# Mutating a minibinder against a bacterial 3-hydroxyacyl-ACP dehydratase

The starting design was a 68-residue minibinder that laid its first strand alongside a strand of the target, a bacterial 3-hydroxyacyl-ACP dehydratase, and rested its first helix on a neighbouring patch.

Target: MKFPVPAERLIPHRLPMRLIETLESCDGETGVVRVRSDFGNPFIEGDGTLAAPALLELLAQSYAAVQGYADCCAGEPMRRGYLVGARRVEFFHAAKAKDSLKVEVHAVGSFQGFVVVEGKVLRDGVLLAKGSFKLWIVPNESLRG

Starting binder: RLDFSRNKEVDVEFDPSGNPPFPYVILSADNLTPEEEVEFTLALIEIYARNRGGEVDRDALRAVLRRR

Structure prediction before any mutation:
Amino acid sequence: MKFPVPAERLIPHRLPMRLIETLESCDGETGVVRVRSDFGNPFIEGDGTLAAPALLELLAQSYAAVQGYADCCAGEPMRRGYLVGARRVEFFHAAKAKDSLKVEVHAVGSFQGFVVVEGKVLRDGVLLAKGSFKLWIVPNESLRG
Amino acid sequence: RLDFSRNKEVDVEFDPSGNPPFPYVILSADNLTPEEEVEFTLALIEIYARNRGGEVDRDALRAVLRRR
Repeated sequence: MKFPVPAERLIPHRLPMRLIETLESCDGETGVVRVRSDFGNPFIEGDGTLAAPALLELLAQSYAAVQGYADCCAGEPMRRGYLVGARRVEFFHAAKAKDSLKVEVHAVGSFQGFVVVEGKVLRDGVLLAKGSFKLWIVPNESLRG
Repeated sequence: RLDFSRNKEVDVEFDPSGNPPFPYVILSADNLTPEEEVEFTLALIEIYARNRGGEVDRDALRAVLRRR
């Protein structure tokens, strides 16, 4: 599969809740994702700024794209992931409508369906937010009974 | 909206079951005013609801959060 990959092929989220655009590169544990904040994003406030917790959702969806790429390469269906916690999430600057953002994520470790991920949201090399977060990746529900 | 003149830091925990329509838990928040915490929590709950196909009444939810 050739980069860049549209996120709609990698994660189950759909507009308006699919907040990320493309997976630009990925090496199985690390991913780089492009985001274009626009006025269709439900978390753009009236003054044109993106609500800070949406930066956390950008991080979560970006790792979901990394997982989706790995699943696709293995011939597996997309899986759901739930954000179950976040630690030391720091906010430095606001994102605005029409900003072009880069999200960098990397898996730190995993245990029994939980994955710990570190990530950053950047605009033109300037750090907007960073943190560590935990996802629960739900197994495919194709089992009977 | 957060005031970025000082670093803001939060720790958050979510219900991994994803079933109840209850707010995310902010475990700690550095350099957030009480009102900033209310708005942060409001946006977190809206993200949760929209990921499940729902929406929130922001004014009603804000009133509830202010009484915490």

The binder's K8, V10, V12 and F14 made backbone hydrogen bonds along the target stretch from V84 to F91. Its F4 lay against target residues F91 to A94, while the helix covered target F43, P53 and E57. All structures and binding outcomes here came from computation, and none was measured. Each round was compared with the best design so far, the incumbent.

## Round 1: N7→H/L44→F/I47→A

This variant was predicted to be severely damaging and had no reliable pose. Binder N7 had touched target F92, L44 had rested on target P53, and I47 had spanned target F43, P53 and E57. Alanine may have left a cavity, or phenylalanine may have crowded the proline.

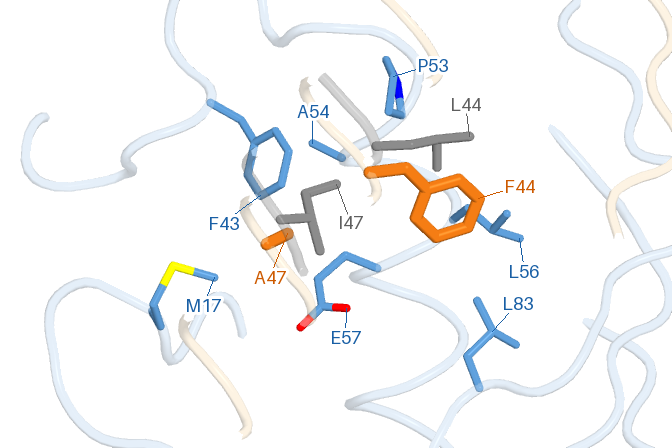
I47→A and L44→F near target F43, P53 and E57, with old side chains gray, new ones orange and target residues blue. Here and below, any dashes link polar atoms that lie close in one sampled model; the text counts only contacts that most of the models share.

## Round 2: K8→R/E46→F/R50→F

Predicted affinity was far lower, and the binder could not be placed with confidence. Its K8 had paired with target F91, E46 had touched target F43, and R50 had reached target M17, P42 and F43. Rigid rings perhaps fitted that patch less well than flexible, charged side chains.

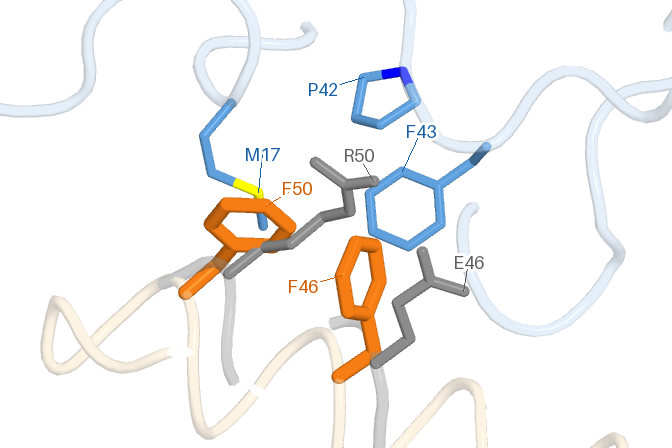
R50→F and E46→F beside target M17, P42 and F43.

## Round 3: L2→A/D11→V/E13→V

The trio came out far behind in the prediction, again without a dependable pose. Binder L2 had contacted target A52 and F91, D11 had hydrogen-bonded to the backbone of target R88, and E13 had only grazed the target. Valine cannot make a side-chain hydrogen bond, which may have contributed.

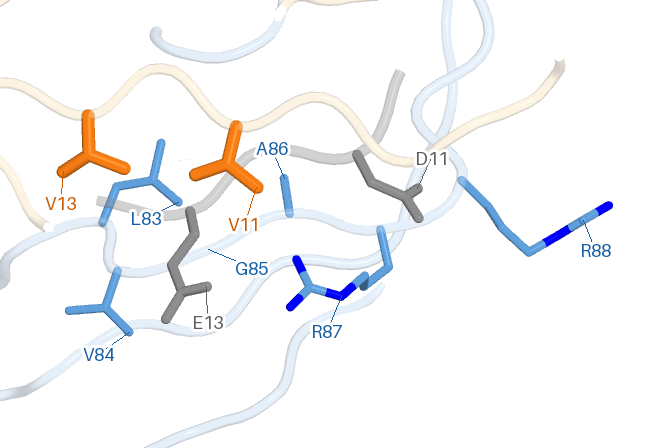
D11→V and E13→V near target R87 and R88, with the variant overlaid on the earlier pose.

## Round 4: R1→K/A43→V

These mutations were predicted to improve binding greatly, and the variant became the incumbent. Binder K1 preserved the salt bridge to target D47. Where A43 had touched only target P53, V43 also reached target F43 and A51, suggesting that its extra methyl groups filled a hydrophobic gap. Elsewhere, binder V10 gained contact with target F91, and R52 with target Y82.

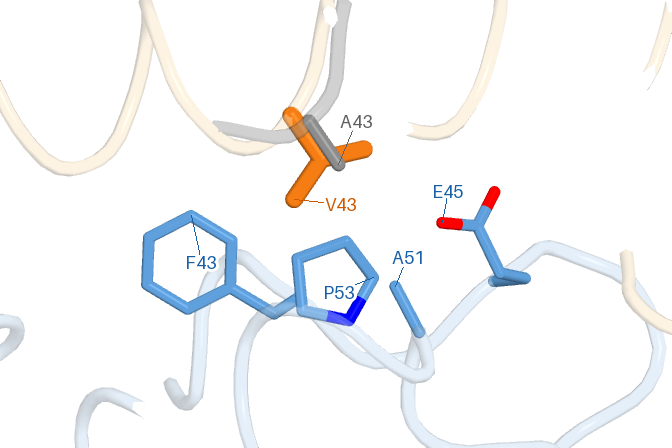
A43→V among target F43, A51 and P53.

## Round 5: F4→Y/F14→I/Y24→Q

This set was predicted to be beneficial and was carried forward. Binder Y4 covered target F91 to A94 as phenylalanine had, I14 kept its predecessor's contacts with target L83 and V84, and position 24 stayed off the interface. Binder Y48 newly met target Y82, but the contacts offered no clear explanation for the gain.

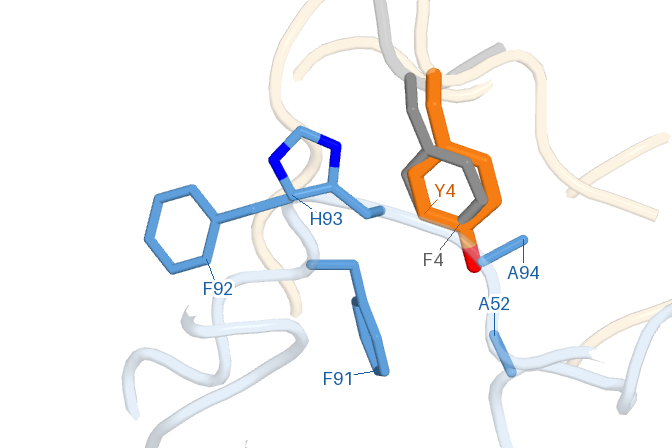
F4→Y against target F91, F92, H93 and A94.

## Round 6: Y4→E/I47→T

The pair was predicted to be strongly deleterious. Binder E4 lost the tyrosine's hold on target F91 to A94, and T47 retained target F43 and E57 but no longer reached P53. Both mutations put smaller, more polar groups on largely nonpolar surfaces, so either could have been responsible.

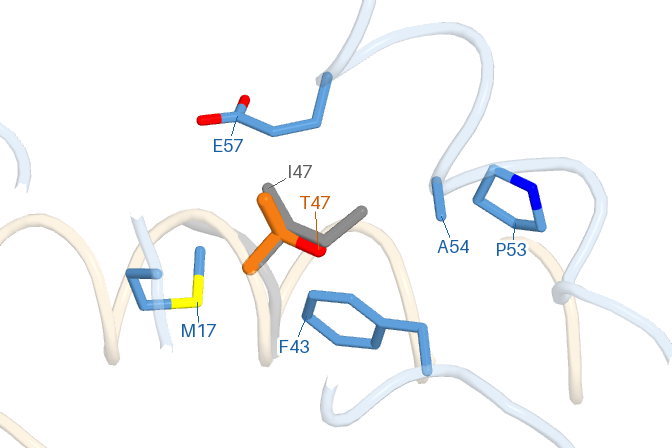
I47→T near target F43, P53 and E57.

## Round 7: Y4→L/E9→K/F40→M

These changes were predicted to be tolerated, but the incumbent stayed. Binder L4 held target F91, H93 and A94 while losing F92. M40 kept target P53 and F91 but gave up A52 and L56. Binder K9 removed a like-charge clash with target E90 without forming a salt bridge. Flexible hydrophobic residues apparently could replace the rings, unless the charge reversal masked a cost.

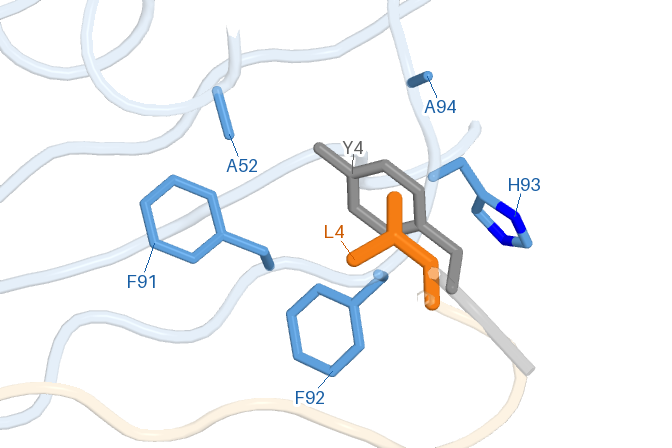
Y4→L beside target F91 to A94.

## Round 8: E9→D/V43→A/I47→M

Predicted affinity fell sharply. Binder D9 hardly reached target R88 and E90, and A43 shrank back to touching only target P53. M47 kept the isoleucine's contacts and added target A54, so extra reach did not rescue the variant. The loss fitted a useful role for V43, without isolating it.

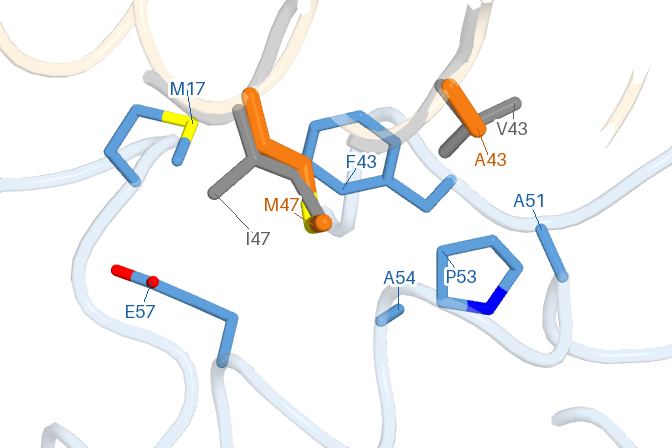
I47→M and V43→A around target F43, A51, P53 and A54.

## Round 9: Y4→I/V10→Y/Y48→W

This combination came out level in the prediction and was not adopted. Binder I4 lost target F92, as leucine had, and W48 let go of target Y82. Y10 stopped packing against target V89 but kept its backbone bonds to target R88 and V89. Such bonds use main-chain atoms, which may explain the tolerance for a larger residue.

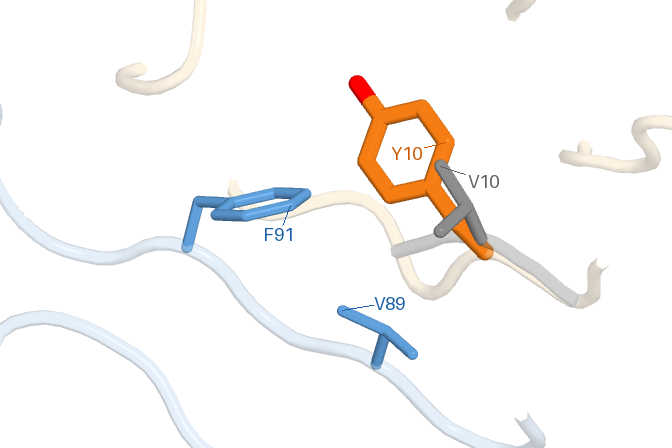
V10→Y next to target V89 and F91.

## Round 10: K1→D/E9→D/V12→E

The variant was predicted to impair binding severely, and no trustworthy pose emerged. Binder K1 had formed a salt bridge with target D47, E9 had sat near target E90, and V12 had paired with target A86. An acid at position 1 would be expected to repel target D47, though the other mutations may have shared the blame.

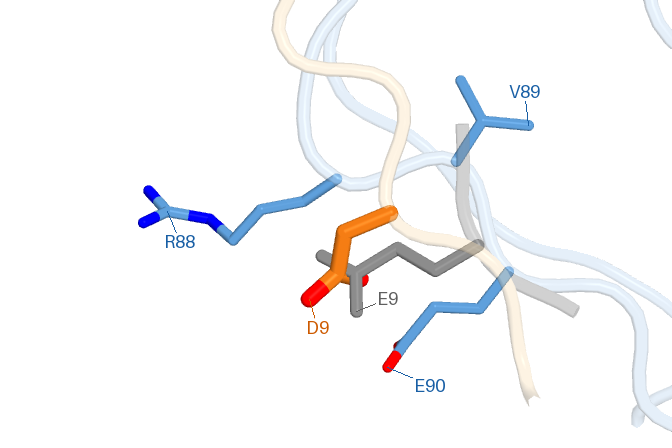
E9→D by target R88, V89 and E90.

## Round 11: N7→T/K8→I/E9→R

Together these were predicted to be advantageous, giving a new incumbent. Binder T7 added target E90 to its contact with F92, and R9 turned the repulsion with target E90 into a salt bridge. I8 kept the lysine's backbone bond and packing with target F91. Being β-branched and hydrophobic, isoleucine plausibly suited both the strand and the adjacent ring.

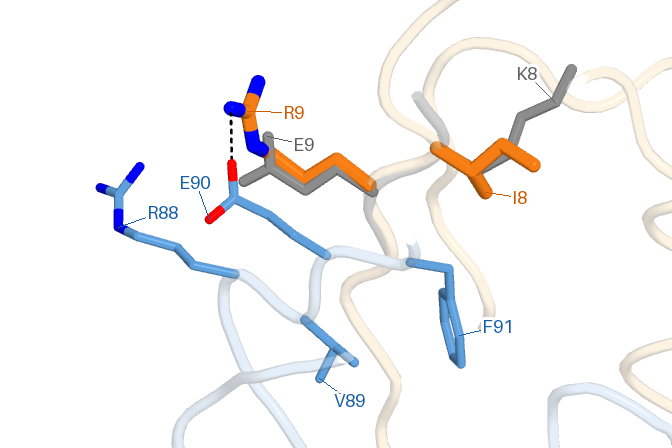
E9→R and K8→I along target R88 to F91.

## Round 12: R9→E/R52→L

The pair was predicted to be neutral and was left aside. Binder E9 gave up the salt bridge and again faced target E90 with like charge, while L52 touched target Y82 as arginine had. The salt bridge therefore seemed to add little, unless the leucine compensated.

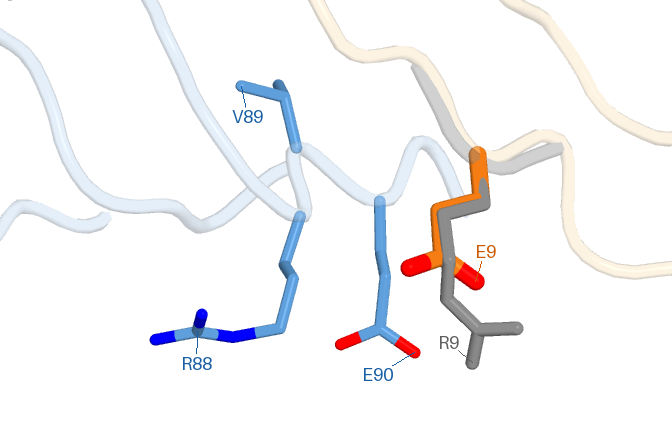
R9→E near target R88 and E90.

## Round 13: I8→K/R9→E/E37→K

This set came out behind in the prediction. Binder K8 retained the backbone bond to target F91 but lost the packing, E9 lacked the bridge to target E90, and position 37 remained away from the target. Since R9→E had just been tolerated, position 8 looked the likelier cause.

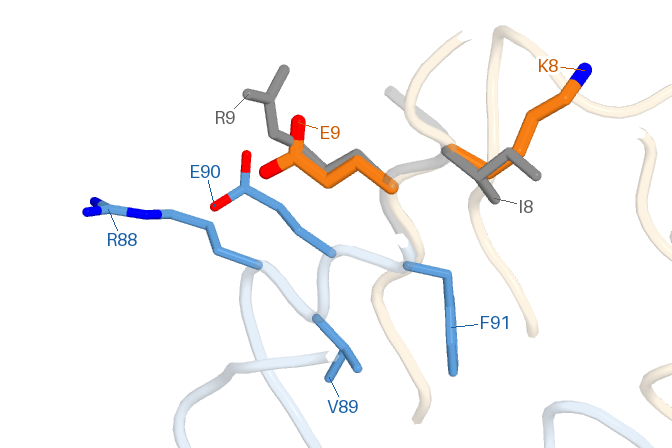
R9→E and I8→K opposite target E90 and F91.

## Round 14: V12→A/R52→L/D59→E

Predicted affinity was about the same, so the incumbent remained. Binder A12 lost its packing on target A86 but kept the backbone bond. L52 only brushed target Y82, and position 59 had no lasting contact before or after. Binder Y48 gained a hydrogen bond and packing with target L83, possibly offsetting small losses.

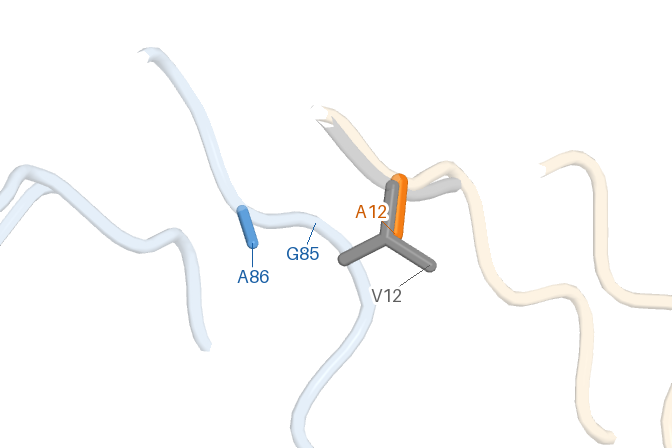
V12→A beside target G85 and A86.

## Round 15: R6→E/I8→K

These mutations were predicted to be damaging. Neither residue at binder position 6 engaged the target steadily, and K8 both bonded to and lay against target F91, so the contacts did not explain the drop. With R9 intact, suspicion again fell on the loss of isoleucine, perhaps because lysine favors a strand less.

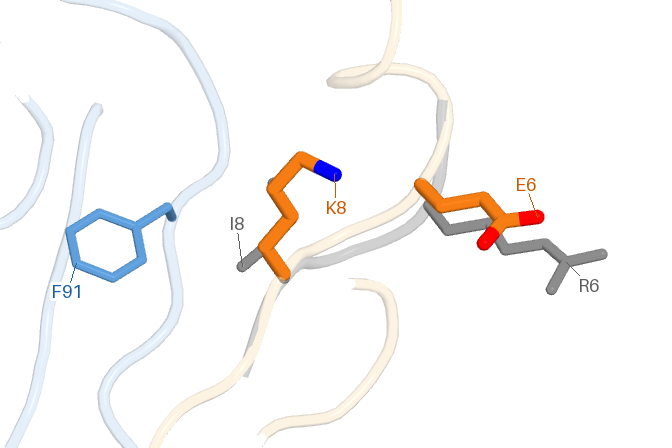
I8→K and R6→E, shown with target F91.

## Round 16: V12→A/P16→L

The prediction showed no real change, and neither mutation was kept. Binder A12 again held only the backbone bond to target A86. L16 reached target Y82 and V84 where proline had made no stable contact, yet the added packing brought no net benefit.

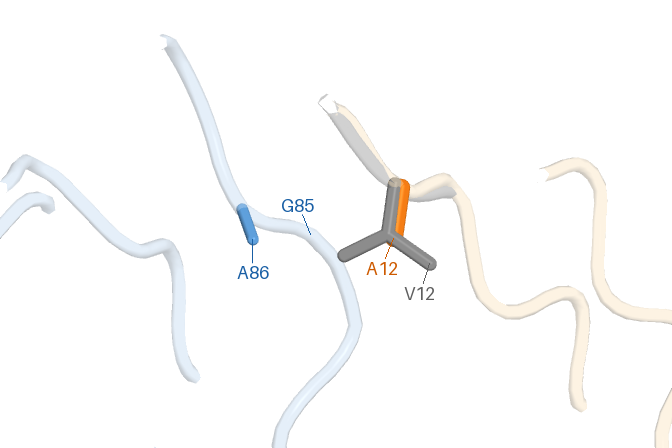
V12→A at target G85 and A86.

## Round 17: I8→K/R9→E/V12→A

Predicted affinity was lower. Binder K8 kept its contacts with target F91, E9 lost the bridge to target E90, and A12 lost its packing on target A86. R9→E and V12→A had each been tolerated in other variants, whereas every return to K8 had fallen behind. That pointed to I8 as the main contributor in round 11, though it was never tested alone.

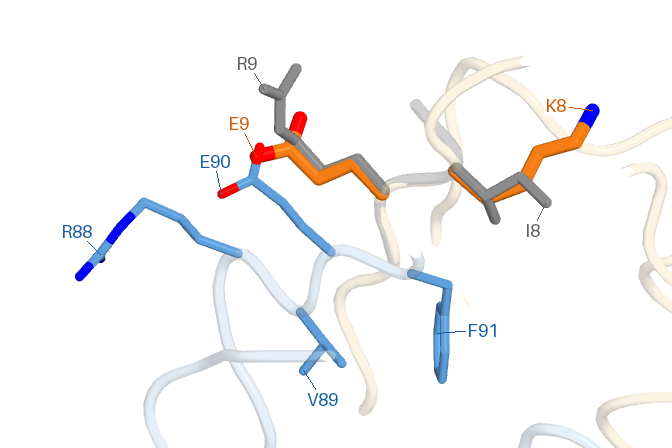
R9→E and I8→K facing target R88 to F91.

## Round 18: T7→W/E13→T/N51→Q

This variant was predicted to be highly deleterious. Binder W7 hydrogen-bonded to target E90 but left F92, position 13 stayed marginal, and Q51 preserved the hydrogen bond to target E57. Binder V43 lost target A51, hinting at a shifted helix, but these modest differences hardly accounted for so large a drop.

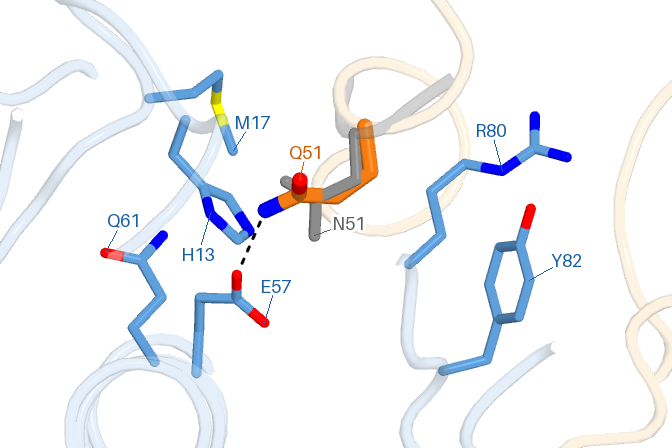
N51→Q near target H13, M17 and E57.

## The final design

The best design was the incumbent from round 11, carrying R1→K/F4→Y/N7→T/K8→I/E9→R/F14→I/Y24→Q/A43→V. It came out far ahead of the start in the prediction, with a confidently modelled interface.

Final binder: KLDYSRTIRVDVEIDPSGNPPFPQVILSADNLTPEEEVEFTLVLIEIYARNRGGEVDRDALRAVLRRR

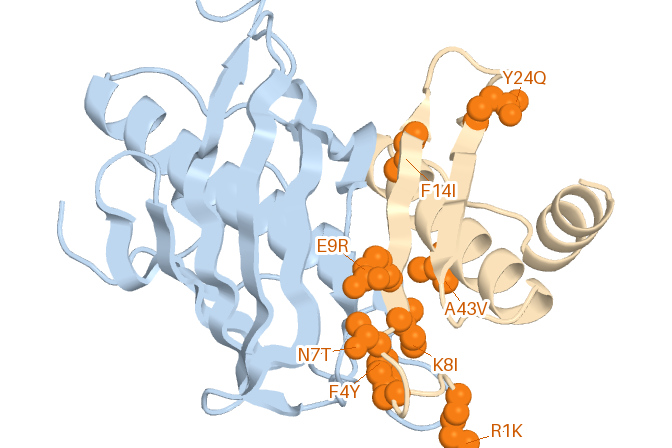
The final complex, with the target pale blue, the binder pale orange and side chains that differ from the start as orange spheres.

## What this target wants from a binder

The predictions favored a binder strand paired with target V84 to F91, with isoleucine rather than lysine at binder position 8. Positions 10 and 12 accepted other side chains while their backbone bonds held, and a salt bridge from position 9 appeared optional. Position 4 suited an aromatic or sizeable aliphatic residue against target F91 to A94.

On the helix, the predictions favored hydrophobic cover for the patch around target F43 and P53: phenylalanine or methionine at binder position 40, valine at 43, leucine at 44 and isoleucine at 47. Binder R50 and N51 bordered that patch, with N51 hydrogen-bonding to target E57.

The changes to avoid, all inferred from combined mutations, were replacing binder I47, shrinking V43, putting acids at positions 1 or 4 or aspartate at 9, and placing rings at 44, 46 or 50.